# Designing a minibinder for an autophagy-related protein

The binder covers an exposed strand edge and the flanking helices of an autophagy-related protein from Rhodamnia argentea, a surface that mixes hydrophobic patches with charged side chains.

Target sequence: MANSDFKLQRPFEMRRAEAARIREKYPDRIPVIVERADRSNISDIDKRKYLVPADITAGQLVYVVRKRIKLSPEKALFIFVKNTLPPTASLMSAIYEEFKDEDGFLYLTYSGENSFGFRAE

Starting binder, 67 residues: QNENDEDTAGYKVIRKFKNEEEYLSFVEESIEKAKEKGYDSLTQEEKSVLEDYARDGKGEEYLKAFQ

Co-folded model of the target and the binder:
């Protein structure tokens, strides 16, 4: 996950301003970017920008992402933050505070493989 | 969350509901608003919830995920 399409398409100062406005106006929401991992065979997601309640778990977010990509029930889905697979019971508020980007967004990557970010890439 | 805010344009807005009654009430009110004033009058949160409701056959899977 060297690059995010959102980061490539939008300058840092604009991303920082957008996240700051969201957090100021909606303090109980987390601005999240959800993107497909490179080389994944899973369908692209139809929406990459999410406002996520701070008091839901990572597992609940995985369920929502699964529905957005219309993944067949038998196929695996993994969601990573900074190359880490967070425990399903972790609260999104905790994940945000630990892993938020300098621009104020939380960046998540989904994949059909349980291969997290450390790779001989 | 503030309704009708341009800052949420392009976002999928996830909302947590306390129970089935709150969820279905929100859906019903959103549907009535769309019928009366048009779909484009809905907030991004209302649109997001209605899209999930439509995909999920009246929200059964959504409620299961958040119970």
């Amino acid at each position: 996950m060297a690059n995010s399409d959102f980061k490539l398409q939008r300058p840092f100062e604009m991303r920082r301003a957008e996240a700051a406005r969201i957090r100021e106006k909606y303090p109980d929401r987390i601005p999240v970017i959800v993107e497909r991992a490179d080389r994944s065979n899973i369908s692209d997601i139809d929406k990459r920008k999410y406002l996520v309640p701070a008091d839901i778990t990572a597992g609940q977010l995985v369920y929502v992402v699964r529905k957005r990509i219309k993944l067949s029930p038998e196929k695996a889905l993994f969601i990573f933050v900074k190359n880490t697979l967070p425990p399903t019971a972790s609260l999104m508020s905790a994940i945000y505070e630990e892993f938020k980007d300098e621009d104020g967004f939380l960046y998540l990557t989904y994949s059909g493989e349980n291969s997290f970010g450390f790779r001989a890439e | 969350q503030n309704e009708n805010d341009e800052d949420t344009a392009g976002y999928k807005v996830i909302r947590k509901f306390k129970n089935e009654e709150e969820y279905l009430s929100f859906v019903e009110e959103s549907i009535e608003k769309a019928k009366e004033k048009g779909y484009d009058s809905l907030t991004q949160e209302e649109k997001s919830v209605l899209e999930d409701y439509a995909r999920d056959g009246k929200g059964e899977e959504y409620l299961k995920a958040f119970q």

All structures and outcomes here come from computation, not experiment. Each mutant is made from and compared with the reference, meaning the best design so far.

## G10E

Q: If the starting binder acquires G10E, which way is binding predicted to move?

A: Probably nowhere. Loop residue Gly10 only grazes target Lys47 and Lys49, whereas glutamate forms a salt bridge with Lys49. That gain may be offset as binder Asp7 loses its bridge to target Lys25 and binder Thr8 leaves target Leu51.

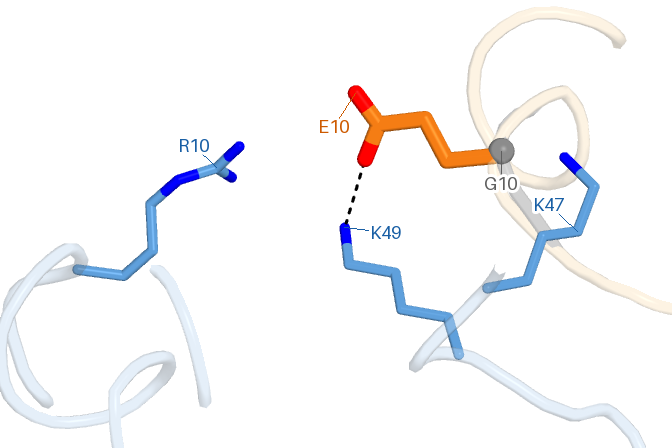
G10E near target Arg10, Lys47 and Lys49, with the old side chain gray, the new one orange and target residues blue. Only one of the repeated predictions is pictured each time, with dashes for its possible hydrogen bonds; the discussion ignores those that don't recur across predictions.

## K16A, D52E and A65L

Q: Do K16A, D52E and A65L bring stronger predicted binding?

A: No, it weakens sharply, and the mutant cannot be placed reliably. In the reference, binder Lys16 pairs with target Asp55, binder Asp52 with target Arg68, and binder Ala65 rests on target Tyr63. Alanine cannot keep the first pairing, but no single mutation can be blamed.

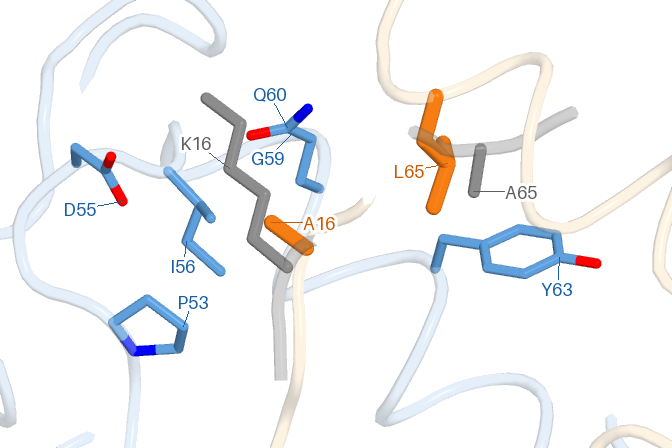
K16A and A65L, with target Pro53, Asp55, Ile56, Gln60 and Tyr63.

## R55Y

Q: If the binder carries R55Y, does modelled binding get stronger?

A: No, it stays about the same. Arg55, in the binder's second helix, bridges to target Asp46 but lies near the like-charged target Arg68. Tyrosine leans on target Lys70 instead, and losing both an attraction and a repulsion may even out.

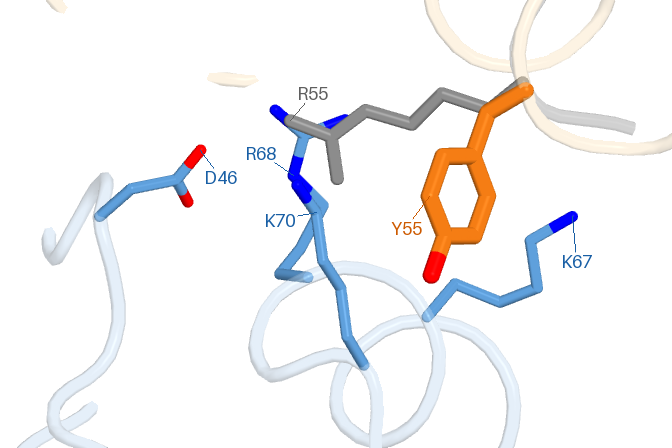
R55Y, with target Asp46, Lys67, Arg68 and Lys70.

## K12R, I14K and A65L

Q: Do K12R, I14K and A65L weaken or strengthen predicted binding?

A: They weaken it greatly, leaving no trustworthy binding mode. In the reference, binder Lys12 and Ile14 pair backbone to backbone with the target strand, and Ile14 nestles against target Tyr50, Pro53 and Val64. A charge in that hydrophobic patch is a plausible cause, though it is not tested alone.

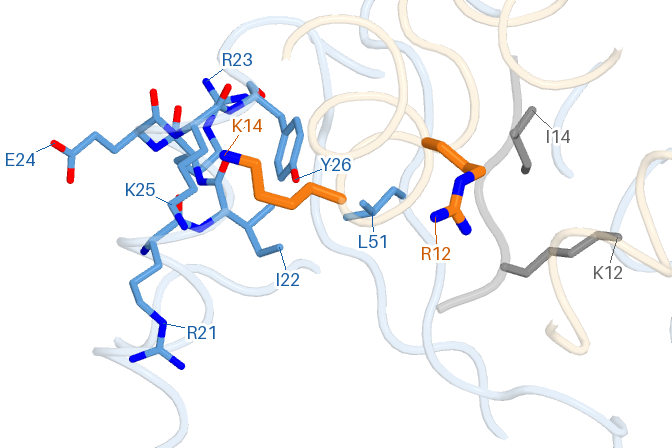
I14K and K12R laid onto the reference pose, with target Arg21 through Tyr26 and Leu51.

## Q44F

Q: How does Q44F look for binding?

A: Poor; predicted binding deteriorates. Gln44, in the binder's second helix, has no lasting target contact. Phenylalanine reaches target Tyr26 and Leu51, but binder Thr8 loses its own contact with Leu51, suggesting that the ring competes for an occupied surface.

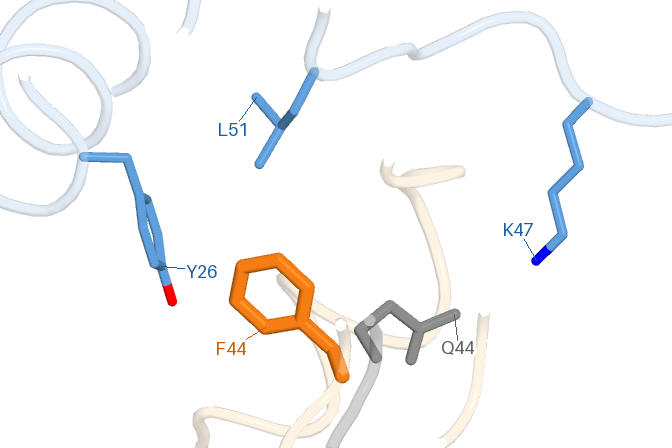
Q44F, with target Tyr26, Lys47 and Leu51.

## K12H, E29K and R55E

Q: If the reference acquires K12H, E29K and R55E, which way does computed binding move?

A: Upward, and this mutant becomes the reference. Binder His12 keeps lysine's backbone hydrogen bonds to target Lys49 and Leu51 and its contacts with target Tyr50 and Arg68, without the charge repulsion from Arg68. Binder Glu55 trades arginine's bridge to target Asp46 for one to Lys70, and binder Glu51 gains one to target Lys47. Position 29, in the binder's first helix, has no steady contact before or after. Less positive charge facing this basic surface probably helps, but the credit cannot be divided.

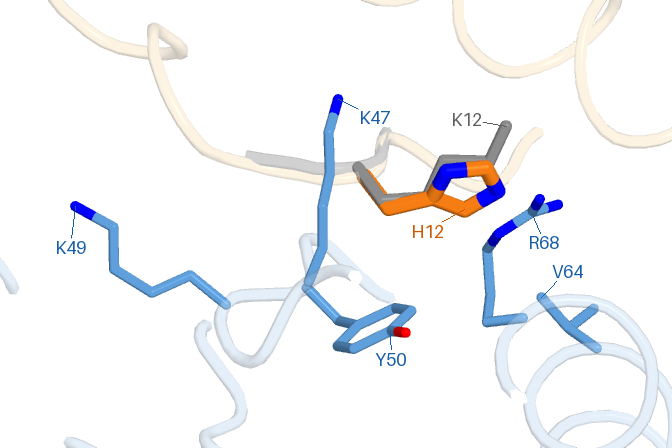
K12H, with target Lys47, Lys49, Tyr50, Val64 and Arg68.

## G10W, H12F and I14D

Q: Do G10W, H12F and I14D bring stronger binding than the reference has?

A: No, predicted binding falls steeply, and no dependable complex emerges. Aspartate puts a charge where binder Ile14 meets the nonpolar target Pro53 and Val64, echoing I14K. The bulky rings replacing binder Gly10 and His12 could also contribute.

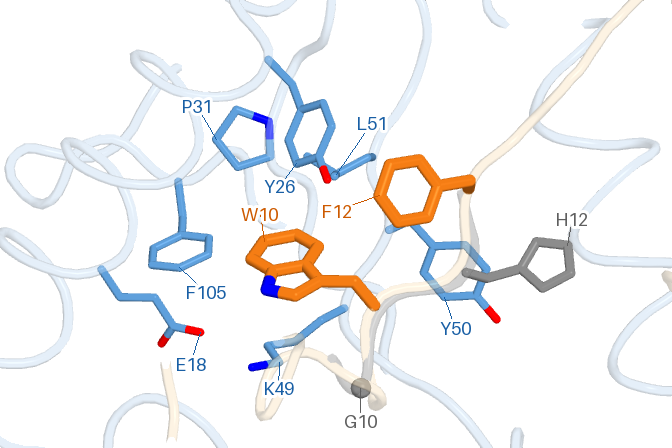
G10W and H12F, with target Glu18, Lys49, Tyr50, Leu51 and Phe105.

## E61F

Q: If the binder carries E61F, is it expected to bind more strongly?

A: No, about equally. Glu61, in the binder's third helix, lies against target Tyr63 and makes a backbone hydrogen bond to it. Phenylalanine finds no steady partner, and binder Asp56 also loses its hydrogen bond to Tyr63, so these contacts seem dispensable here.

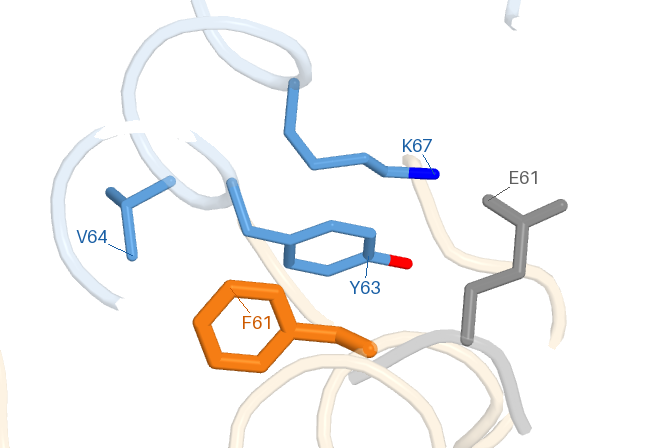
E61F, with target Tyr63, Val64 and Lys67.

## A65L

Q: Does A65L alone weaken or strengthen predicted binding?

A: Neither; it is steady. Leucine gives up alanine's contact with target Tyr63, and neighbouring binder Phe66 leaves target Gln60. The earlier steep losses involving A65L therefore probably stem from its companion mutations, although the reference has since changed.

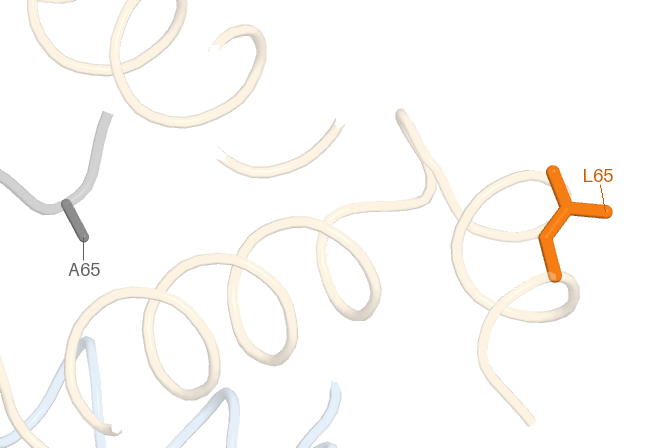
A65L, with the old binder laid onto the new pose and no target residue close enough to draw.

## E61K

Q: How does E61K look for binding?

A: Unremarkable, with predicted binding unchanged. Like phenylalanine, lysine drops the contacts that binder Glu61 makes with target Tyr63. Even a reversed charge seems tolerated, perhaps because the side chain can stay clear of the target.

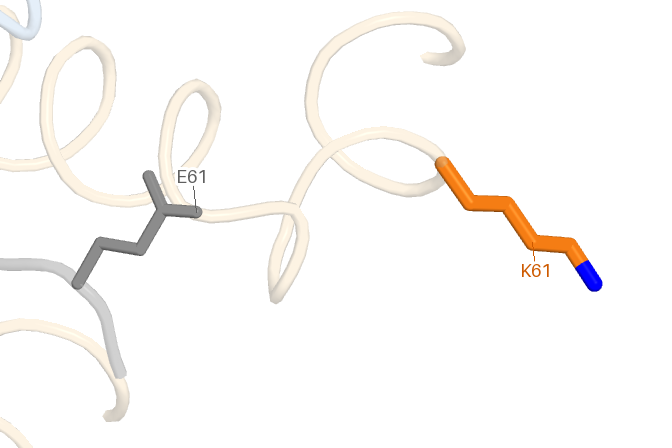
E61K, with the old binder laid onto the new pose and no target residue within drawing range.

## K16N, E45Y and E61M

Q: If the reference acquires K16N, E45Y and E61M, where does modelled binding go?

A: Far downward. Binder Asn16 touches target Pro53 and hydrogen-bonds to target Asp55, but lacks lysine's salt bridge. Binder Tyr45 merely brushes target Arg29, which glutamate bridges. Binder Met61, Asp56 and Ala65 all lose hold of target Tyr63. Since position 61 tolerates other changes, the missing salt bridges are the likelier cause.

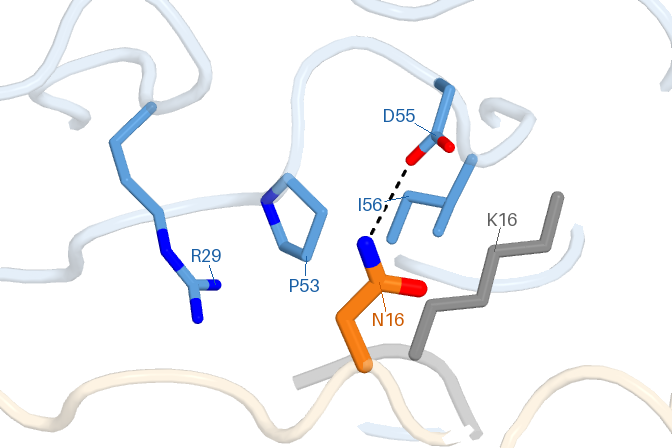
K16N, with target Arg29, Pro53, Asp55 and Ile56.

## G10D

Q: Does G10D bring stronger predicted binding?

A: No, it matches the reference. Unlike glycine, aspartate bridges to target Lys49, but it also approaches the like-charged target Glu18. Binder Tyr11 loses contact with target Phe105, and binder Glu51 with target Lys47. As with G10E, gains and losses appear to cancel.

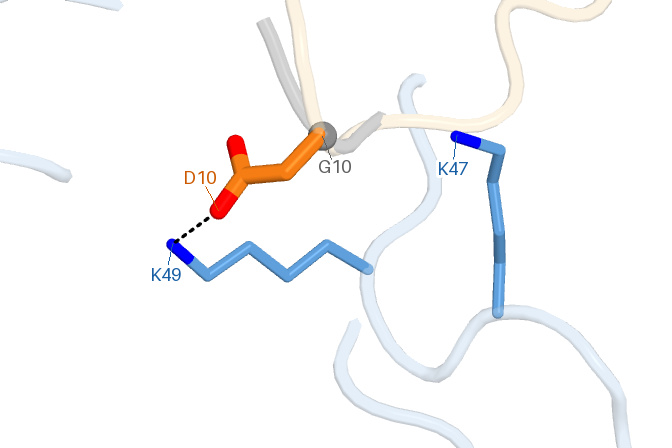
G10D, with target Lys47 and Lys49.

## Q44N, D52I and F66V

Q: If the binder carries Q44N, D52I and F66V, does computed binding get stronger?

A: No, it stays about level. Binder Asn44 loses glutamine's glancing contact with target Lys47. Binder Ile52 cannot bridge to target Arg68, and binder Val66 only skims target Gln60, where phenylalanine covers both Ile56 and Gln60. New contacts may compensate: binder Glu51 takes over Arg68, and binder Tyr62 meets target Val64.

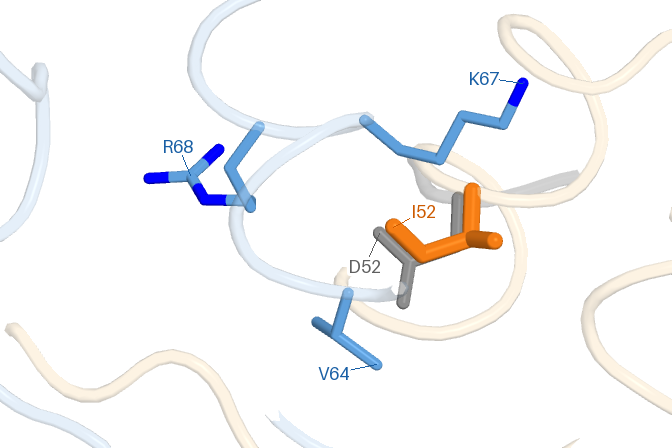
D52I, with target Val64, Lys67 and Arg68.

## D7E, D56Y and A65K

Q: Do D7E, D56Y and A65K weaken or strengthen predicted binding?

A: They weaken it. In the binder's loop, Glu7 keeps aspartate's bridge to target Lys25 but not to Arg21. Binder Tyr56 still touches target Lys67, but loses the salt bridge there and the hydrogen bond to target Tyr63, which binder Lys65 also leaves. Lost charge pairing may be responsible, though no mutation is isolated.

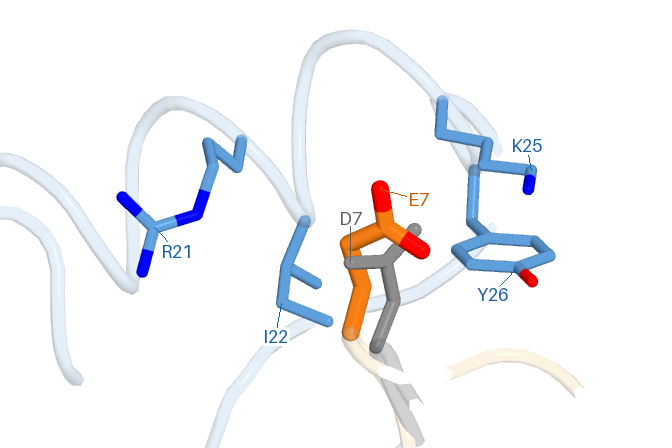
D7E, with target Arg21, Ile22, Lys25 and Tyr26.

## Y11F, H12Y and E45D

Q: How do Y11F, H12Y and E45D look for binding?

A: Poor; modelled binding declines. Binder Phe11 still fills the pocket lined by target Ile22, Leu51 and Phe105, but lacks the hydroxyl to hydrogen-bond with target Glu18. Binder Tyr12 keeps the strand pairing and adds contact with target Lys47, while the shorter binder Asp45 no longer reaches target Arg29. Either lost polar contact could matter.

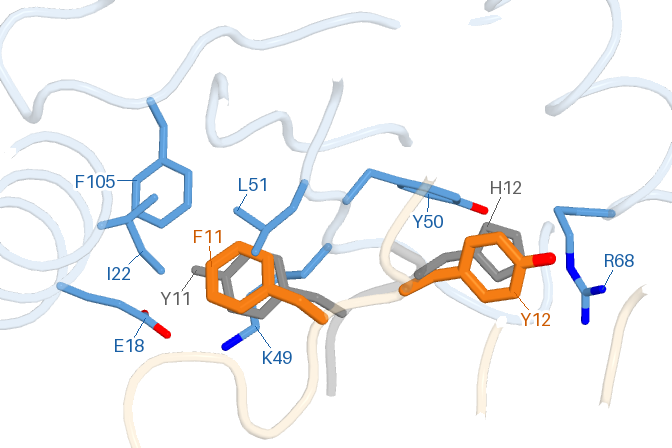
Y11F and H12Y, with target Glu18, Ile22, Tyr50, Leu51, Arg68 and Phe105.

## E55D

Q: If the reference acquires E55D, which way is binding expected to move?

A: Upward, making this mutant the reference. Binder Glu55 bridges only to target Lys70. Aspartate keeps that bridge, adds one to target Arg68 and makes a backbone hydrogen bond with target Lys67, while binder Phe66 gains contact with target Tyr63. The shorter acid seems to suit this basic cluster well enough to outweigh the bridges lost from binder Lys16 to target Asp55 and from binder Asp56 to target Lys67.

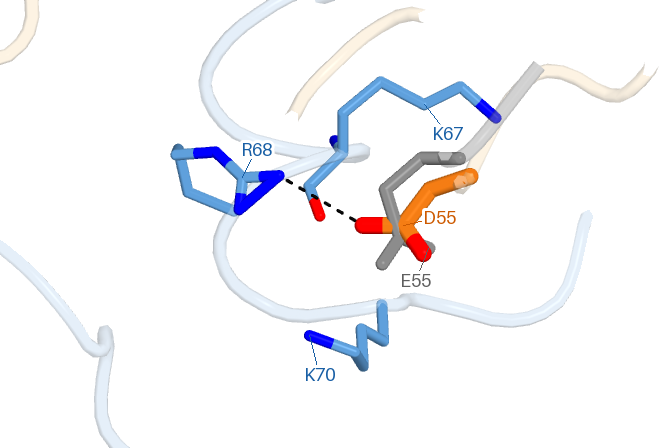
E55D, with target Lys67, Arg68 and Lys70.

## F66T

Q: Does F66T bring stronger predicted binding?

A: No, it weakens. Binder Phe66 rests against target Gln60 and Tyr63, whereas threonine holds neither. Binder Asp56 and Glu61 also lose contacts with Tyr63, although the bridges lost with E55D return. Since valine is tolerated in an earlier combination, threonine's polarity or the different background may matter as well as size.

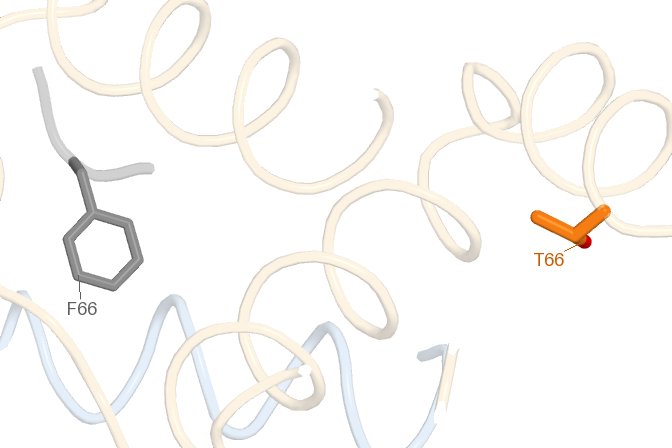
F66T, with the old binder laid onto the new pose and no target residue near enough to show.

## K12H, E29K and R55D together

The best design carries these mutations from the start and is predicted to bind far better, with a confidently modelled interface.

Final sequence: QNENDEDTAGYHVIRKFKNEEEYLSFVEKSIEKAKEKGYDSLTQEEKSVLEDYADDGKGEEYLKAFQ

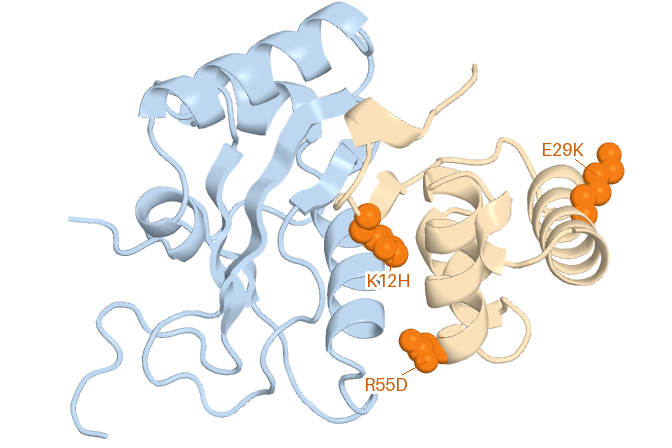
The whole final complex, with the target pale blue, the binder pale orange and side chains that differ from the start as orange spheres.

## What this target wants

The predictions favor a binder whose positions 12 and 14 pair with the target strand, with Tyr11 filling the pocket beside target Glu18 and a hydrophobic Ile14 against target Pro53 and Val64. Near target Lys67, Arg68 and Lys70, they favor an acid at binder position 55, especially aspartate, and possibly a largely neutral histidine at 12.

Around this core, they support keeping binder Phe66 against target Gln60 and Tyr63. Combined mutations also suggest keeping binder Asp7 for target Arg21 and Lys25, binder Lys16 for target Asp55, and binder Glu45 for target Arg29. The single mutations tried at binder positions 10, 61 and 65 change little. The predictions disfavor phenylalanine at 44, threonine at 66 and, judging from combinations, a charge of either sign at 14.